Engineer: The target is the McjB C-terminal domain-containing protein from Erythrobacteraceae, named for microcin J25 processing: MKSAQSPHIPAEGTKPGWSDLPWLAPYALRAFWELVRARVIFARLAAREIPERNRTAKQNADSAARIESAKLDRIAYVVPRLSDRLPWRSDCLIQAIAAQNWLSSLGAAGEIQIGVEHPEGGAFGAHAWLLYDGEVITGGDIERYQLLLGDTRETGDSRD

The starting design is a 63-residue minibinder: EELTKEEVRELRRRFRSQRGKYPPGQRSVIKIIEKMFEEFGDSPEVEEFFRRLYEFYRRYLRQ

Backbone model:
């Protein structure tokens, strides 16, 4: 459970308080830059580059390193929320690219995944998200999507 | 198990028939899926994408 059990970010449905400002300001600034960078990357992105980015992130990652849970929670908090407040909209794939780049700078490999859904009685849907160590960092709830791009071994098989 | 060009063409046609009503937050993903069709045959991951999309059609969209 993310909201009630993450002491490093505001509780779900609440605004940040004054005690959050020291971390929130630099994280928001970084998220802004990463979202801008990701949008520029997306503008020229070939589809085959998405699995290549995943491989490169994995090859460049420090296999012994693990991101502190506090950093991870904060990245997952600020990226989607800042994206929602920008005058241009940063779609789910752009958020995933931004988060992947941020994690790579910390020596961690996030995997961008893409899935589709056929909801009950409904229209076709597609979604992209970033997975790290069994956690969805951007993209929210992914359980209804059937995976088209991504390694199925990593979606639900993460270890402690 | 390689998809034929005819099977890919059919997949593209079905995908396009559903394209015009996507939620705004999915436009980047839809654009990438369209690019996958242009990149058919370029890498193992693109081939796997099409196999999974074909399976999706057979299971969910043909019903």
């Amino acid at each position: 459970m993310k909201s009630a059990q993450s002491p490093h970010i505001p509780a779900e449905g609440t605004k940040p308080g004054w005690s959050d400002l020291p971390w929130l300001a630099p994280y928001a600034l970084r998220a802004f830059w990463e979202l801008v960078r990701a949008r520029v990357i997306f503008a020229r992105l070939a589809a085959r580059e998405i699995p290549e980015r995943n491989r490169t992130a994995k090859q460049n990652a420090d296999s012994a390193a693990r991101i502190e849970s506090a950093k991870l929670d904060r990245i997952a908090y600020v990226v989607p929320r800042l994206s929602d407040r920008l005058p241009w909209r940063s779609d789910c794939l752009i958020q995933a690219i931004a988060a992947q780049n941020w994690l790579s700078s910390l020596g961690a490999a996030g995997e961008i995944q893409i899935g589709v859904e056929h909801p009950e009685g409904g229209a076709f849907g597609a979604h992209a998200w970033l997975l790290y160590d069994g956690e969805v960092i951007t993209g929210g709830d992914i359980e209804r999507y059937q995976l088209l791009l991504g390694d199925t071994r990593e979606t639900g098989d993460s270890r402690d | 198990e390689e998809l034929t060009k005819e099977e890919v063409r059919e997949l593209r046609r079905r995908f396009r028939s559903q394209r015009g009503k996507y939620p705004p937050g999915q436009r980047s993903v839809i654009k990438i899926i369209e690019k996958m069709f242009e990149e058919f045959g370029d890498s193992p991951e693109v081939e796997e994408f099409f196999r999974r999309l074909y399976e999706f059609y057979r299971r969910y969209l043909r019903q």

How does it sit?

Analyst: Its second helix lies against target Phe42, Ala47 and Leu93, and its third runs past target Pro51, Leu148 and His118. The first helix and following loop cover target Phe124. All structures here are computed, as is every verdict on whether binding rises, falls or holds; nothing is measured.

Engineer: What does the substitution p.Lys35Arg do in the binder's second helix?

Analyst: Binding is expected to be about the same, so the baseline stays. Lysine hydrogen-bonds to the backbone of target Leu45. Arginine also reaches that of Phe42, without evident benefit.

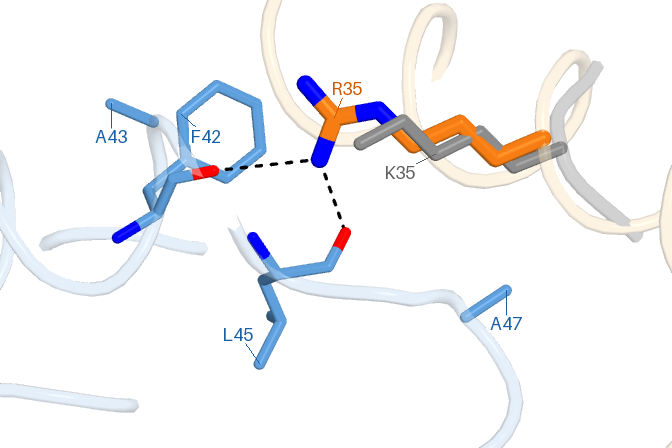
The site of p.Lys35Arg beside target Phe42 and Leu45, with the old side chain gray, the new one orange and target residues blue. These views use one predicted model apiece and draw its polar contacts as dashes; only those that persist from model to model count as bonds in the text.

Engineer: What about p.Gln18Phe, p.Pro24Gln, p.Val29Asp and p.Ile32Met together?

Analyst: That candidate is expected to be a much weaker binder. Binder Phe18 keeps contact with target Phe124, Gln24 makes no lasting contact, and Met32 touches more of the target. Asp29 bonds to the backbone of target Leu93 but loses valine's packing on Ala128. Burying a charge there may be costly, though no substitution is isolated.

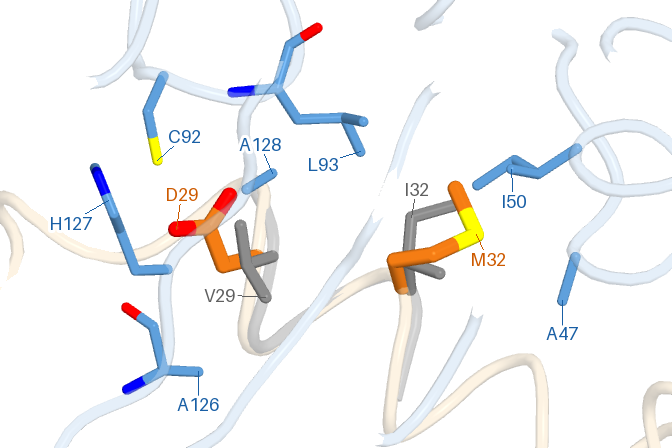
Substitutions p.Ile32Met and p.Val29Asp near target Ile50, Leu93 and Ala128.

Engineer: And p.Arg52Met, in the third helix?

Analyst: A weaker binder is expected. Methionine still rests on target Leu148 but cannot make arginine's hydrogen bonds to the backbone of Leu148 and Gly150, which probably explains the loss.

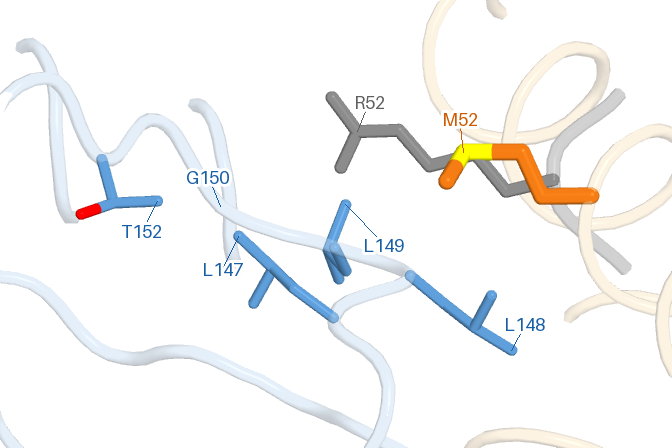
Substitution p.Arg52Met beside target Leu148 and Gly150.

Engineer: Suppose we combine p.Gln26Trp, p.Glu45Tyr, p.Phe49Tyr and p.Arg52Leu.

Analyst: We should expect a much weaker binder. No reliable placement emerges, so new contacts are unknown. The replaced side chains bonded to target Ala126, Arg55 and Gly150 and packed against Leu148; any of those could matter.

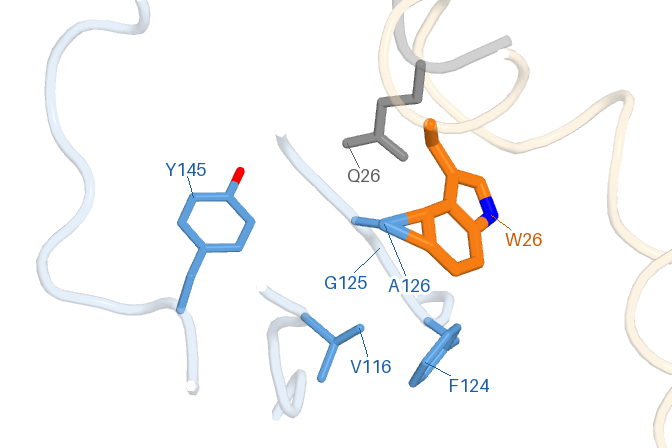
The site of p.Gln26Trp near target Gly125 and Ala126.

Engineer: How about p.Phe15Leu, p.Gln26Leu, p.Arg27Glu and p.Glu45Lys?

Analyst: This is also expected to be a much weaker binder, with an uncertain pose. In the baseline's arrangement, leucine could not replace glutamine's bond to target Ala126, while binder Glu27 would approach target Asp91 and binder Lys45 would face target Arg55. Repulsion is plausible but unconfirmed.

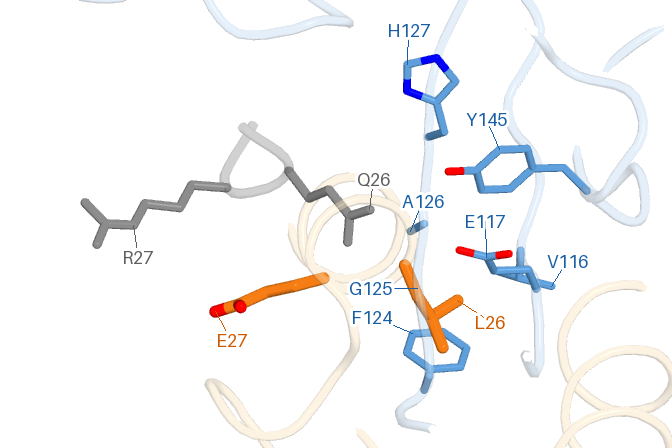
Substitutions p.Gln26Leu and p.Arg27Glu, laid onto the baseline's pose, near target Gly125, Ala126 and His127.

Engineer: What happens with p.Met36Phe in the second helix?

Analyst: It is expected to be a stronger binder and becomes the baseline. Methionine touched target Ala47; the ring also reaches Leu149, probably filling that hydrophobic space better. Elsewhere, binder Gln18 gains a bond to target Phe124 and binder Lys21 meets Ala123, while binder Arg52 loses its bond to Leu148.

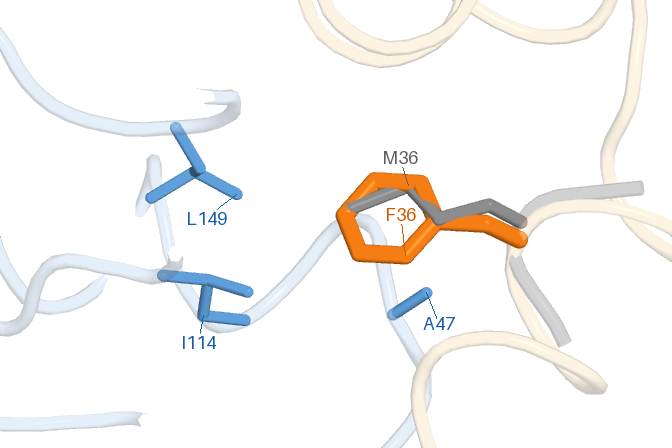
Substitution p.Met36Phe among target Ala47, Ile114 and Leu149.

Engineer: And p.Tyr22Phe, in the loop after the first helix?

Analyst: Expected binding is essentially unchanged, so tyrosine stays. Either ring lies against target Phe124 and Gly125, suggesting the hydroxyl adds little.

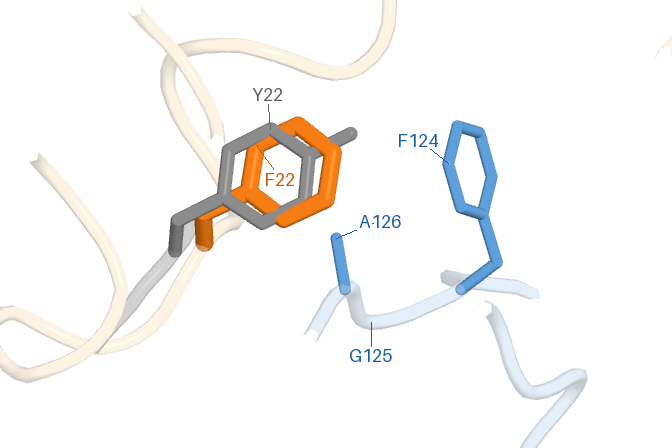
Substitution p.Tyr22Phe beside target Phe124 and Gly125.

Engineer: What does p.Lys35Phe give?

Analyst: An expected binder that is much weaker, and it cannot be placed with confidence. A phenyl ring cannot donate a hydrogen bond to the backbone of target Leu45. Since lysine and arginine both can, the site seems to suit a long, flexible donor.

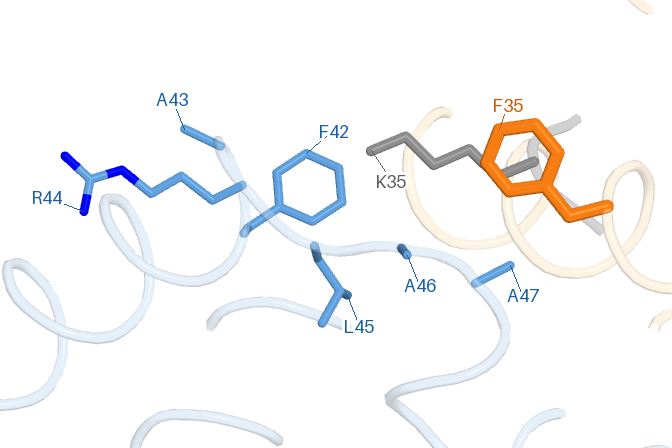
The site of p.Lys35Phe near target Phe42 and Leu45.

Engineer: What about reversing a charge with p.Lys31Glu?

Analyst: The candidate is expected to bind about equally well, and the baseline stands. Both side chains lean on target Phe42, so this contact probably depends on their carbon stems more than their charge.

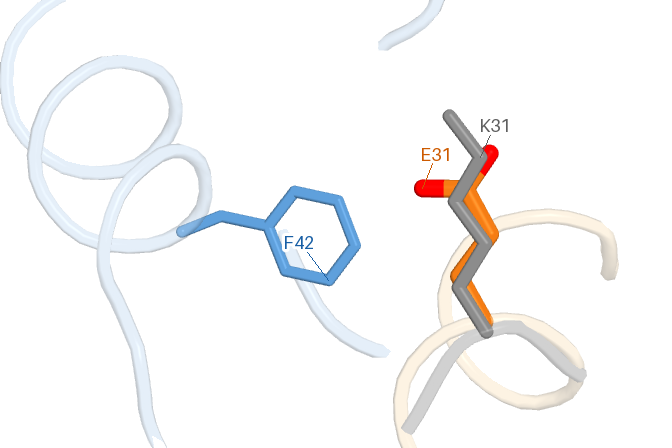
Substitution p.Lys31Glu beside target Phe42.

Engineer: Take p.Arg14Phe, p.Lys35Arg, p.Glu45Asp and p.Leu61Tyr together.

Analyst: They are expected to make a stronger binder, and all enter the baseline. Binder Phe14 packs against target Phe124, where arginine had no lasting contact. Binder Tyr61 trades leucine's contact with Phe124 for packing and a hydrogen bond at target His118. Binder Asp45 keeps the salt bridge to target Arg55, and binder Arg35 adds the Phe42 backbone bond, which made no difference alone earlier. The new rings may help, but credit cannot be assigned.

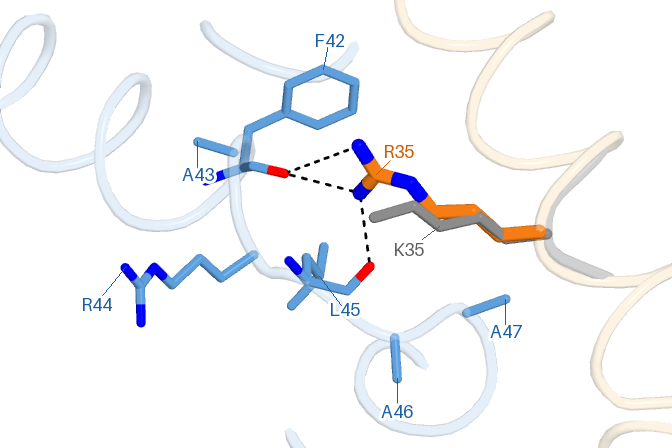
Substitution p.Lys35Arg near target Phe42, Leu45 and Ala47.

Engineer: How do p.Phe36Tyr, p.Glu39Ile, p.Tyr60Ser and p.Tyr61Ser fare?

Analyst: A much weaker binder is expected. Binder Tyr36 keeps its packing and adds a bond to target Ala47. However, Ile39 gives up glutamate's salt bridge to target Arg48 and its backbone bonds, and both serines lose target His118. Those losses probably outweigh the gain.

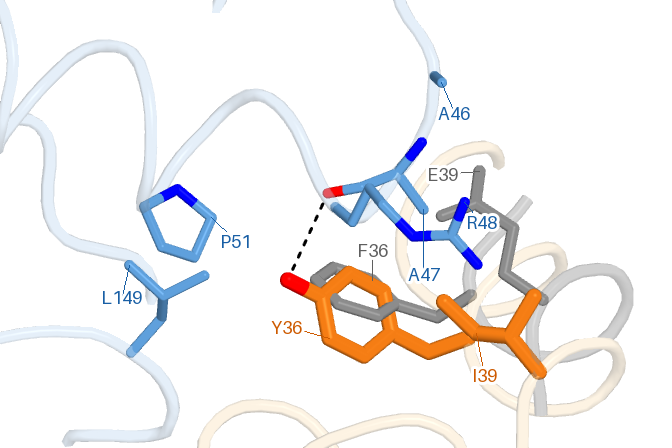
Substitutions p.Phe36Tyr and p.Glu39Ile near target Ala47, Arg48 and Leu149.

Engineer: And p.Arg58Lys, in the third helix?

Analyst: No real change in binding is expected, so arginine remains. Neither side chain makes lasting contact with the target.

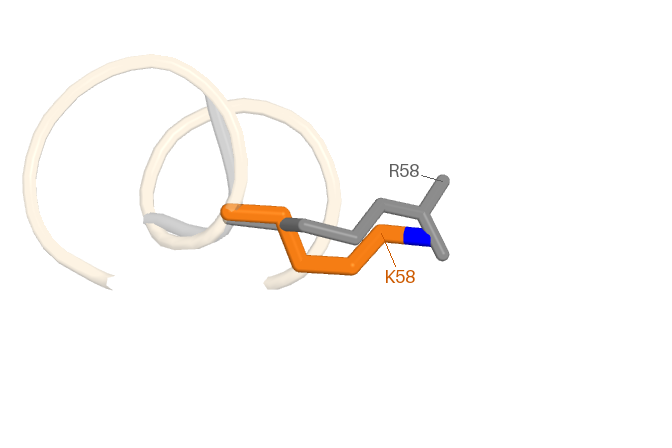
Substitution p.Arg58Lys, with no target residue close enough to draw.

Engineer: What comes of p.Ile32Lys, p.Glu39Ile, p.Asp45His and p.Arg52Lys?

Analyst: Together they are expected to yield a much weaker binder. Binder Lys32 bonds to the backbone of target Phe42 but brings charge to a hydrophobic patch and loses Ala47 and Ile50. The salt bridges to target Arg48 and Arg55 vanish, although binder His45 still hydrogen-bonds to Arg55. Binder Lys52 lacks arginine's backbone bonds. Each could contribute.

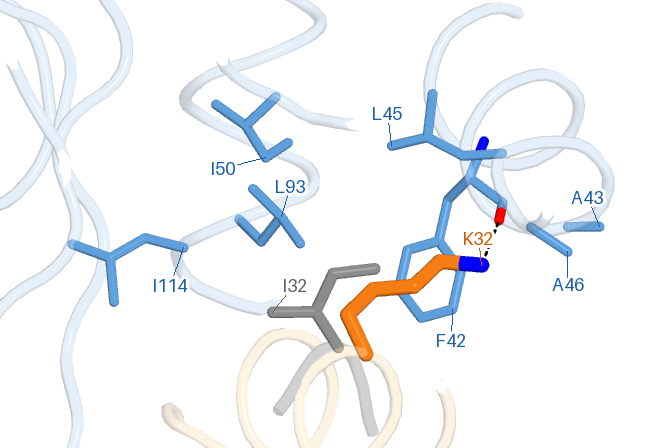
Substitution p.Ile32Lys among target Phe42, Ile50 and Leu93.

Engineer: Consider p.Gly25Lys, p.Arg27Asn, p.Ser28Arg and p.Phe49Glu.

Analyst: The expectation is a much weaker binder, without a dependable pose. Small binder residues Gly25 and Ser28 sat near target Asp91, where larger ones may crowd. Binder Phe49 covered target Leu148, a poor partner for a carboxylate. Both explanations are tentative.

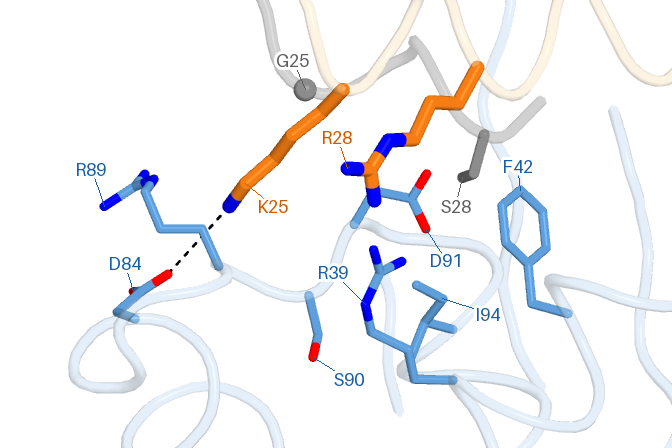
The sites of p.Ser28Arg and p.Gly25Lys near target Phe42, Arg89 and Asp91.

Engineer: What about p.Glu39Arg alone?

Analyst: It is expected to be a weaker binder. Glutamate paired with target Arg48 and bonded to the backbone of Ala47 and Arg48. Arginine loses those interactions and puts positive charge beside positive charge, a likely cause.

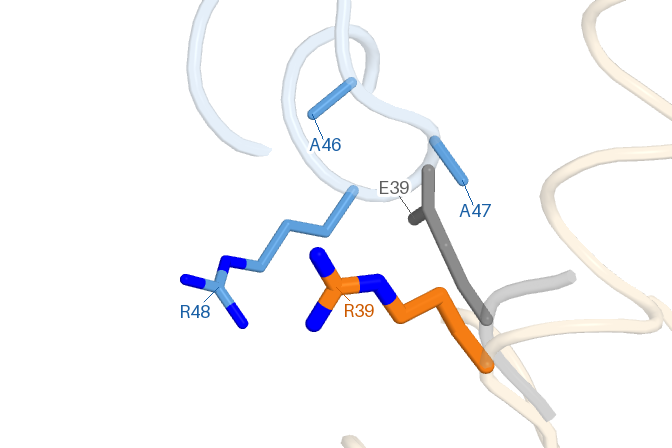
Substitution p.Glu39Arg near target Ala47 and Arg48.

Engineer: And p.Ile33Val, p.Phe36Lys, p.Asp45Ser and p.Phe56Tyr?

Analyst: That set is expected to produce a much weaker binder. Binder Val33 loses only a glancing contact, but Lys36 misses target Leu149, and Ser45 leaves target Pro51 and Arg55. Binder Tyr56 gains a backbone bond at target Glu117 while losing His118 and Gln146. The lost packing and charge pairing may both matter.

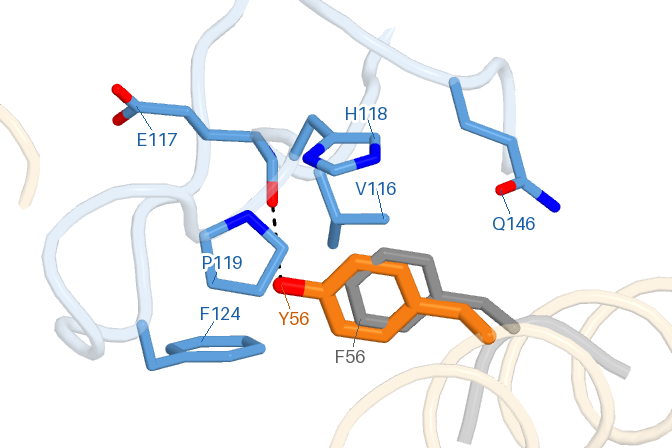
Substitution p.Phe56Tyr near target Val116, Glu117, His118 and Phe124.

Engineer: What do p.Leu3Ile, p.Gln18Phe, p.Tyr22Phe and p.Asp42Lys do?

Analyst: This candidate is expected to be a stronger binder and becomes the baseline. Binder positions 3 and 42 have no lasting target contact before or after, while 18 and 22 still touch target Phe124. Binder Ser28 gains a hydrogen bond to target Asp91. A ring at 18 may pack better than glutamine, but it also appeared in an earlier, unfavorable combination, and the contacts do not settle the cause.

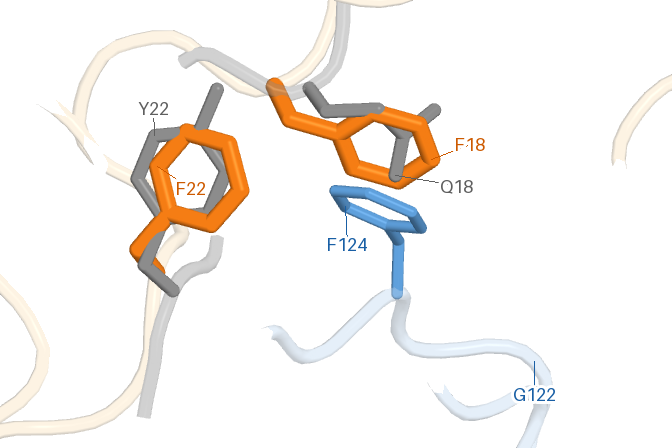
Substitutions p.Gln18Phe and p.Tyr22Phe near target Gly122 and Phe124.

Engineer: How about p.Phe18Tyr, p.Ser28Arg, p.Val29Ile and p.Arg59His?

Analyst: Here a weaker binder is expected. Binder Tyr18 stays on target Phe124, and His59 loses a marginal contact. Binder Arg28 forms a salt bridge with target Asp91 but nears target Arg39 and drops serine's bond to Leu93. Binder Ile29 gains target Ile114 while losing Cys92, His127 and Ala128. Binder Gln26 also loses packing, suggesting that extra bulk disturbs this region.

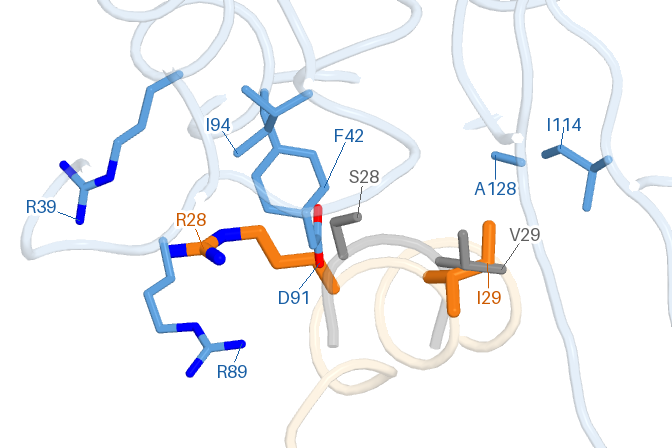
Substitutions p.Ser28Arg and p.Val29Ile near target Arg39, Asp91, Ile114 and Ala128.

Engineer: And p.Phe15Lys, p.Asp45Ala, p.Arg52Lys and p.Phe56Ile?

Analyst: They are expected to leave a much weaker binder. The first three lose, respectively, packing on target Phe124, the salt bridge to Arg55 and the bond to Gly150. Binder Ile56 touches only target Val116, where the ring also reached Glu117, His118, Phe124 and Gln146. The damage is probably shared.

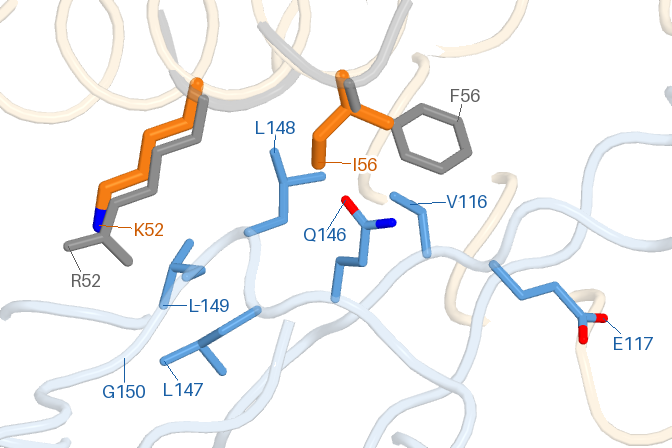
Substitutions p.Phe56Ile and p.Arg52Lys near target Val116, Leu148 and Gly150.

Engineer: Which design comes out best overall?

Analyst: The standing baseline, which is expected to be a much stronger binder than the start and has a confidently predicted interface. It carries p.Leu3Ile, p.Arg14Phe, p.Gln18Phe, p.Tyr22Phe, p.Lys35Arg, p.Met36Phe, p.Asp42Lys, p.Glu45Asp and p.Leu61Tyr.

Its sequence is: EEITKEEVRELRRFFRSFRGKFPPGQRSVIKIIERFFEEFGKSPDVEEFFRRLYEFYRRYYRQ

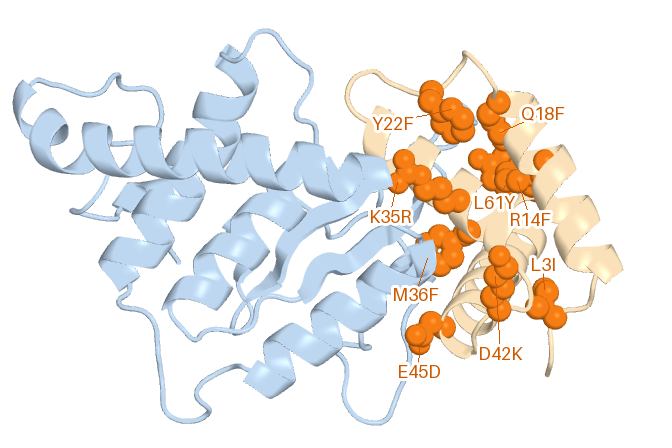
The whole final complex, with the target pale blue, the binder pale orange and side chains that differ from the start as orange spheres.

Engineer: So what does this target want from a binder?

Analyst: Single substitutions give the clearest guidance. The predictions favor phenylalanine at binder position 36 against target Ala47 and Leu149, glutamate at 39 facing Arg48, arginine at 52 bonding to the backbone near Gly150, and lysine or arginine at 35 for the Leu45 backbone. Binder positions 22, 31 and 58 tolerate the swaps tried.

Less certainly, the combinations favor aromatic rings at binder positions 14, 15, 18 and 56 around target Phe124, at 49 on Leu148, and at 60 and 61 by His118. They also favor glutamine at binder 26, small side chains at 28 and 29, a hydrophobic one at 32, and an acid at 45 facing target Arg55. The predictions argue against burying charges in the hydrophobic patches, placing positive charge beside the target's arginines, and replacing backbone-bonding side chains with nonpolar ones.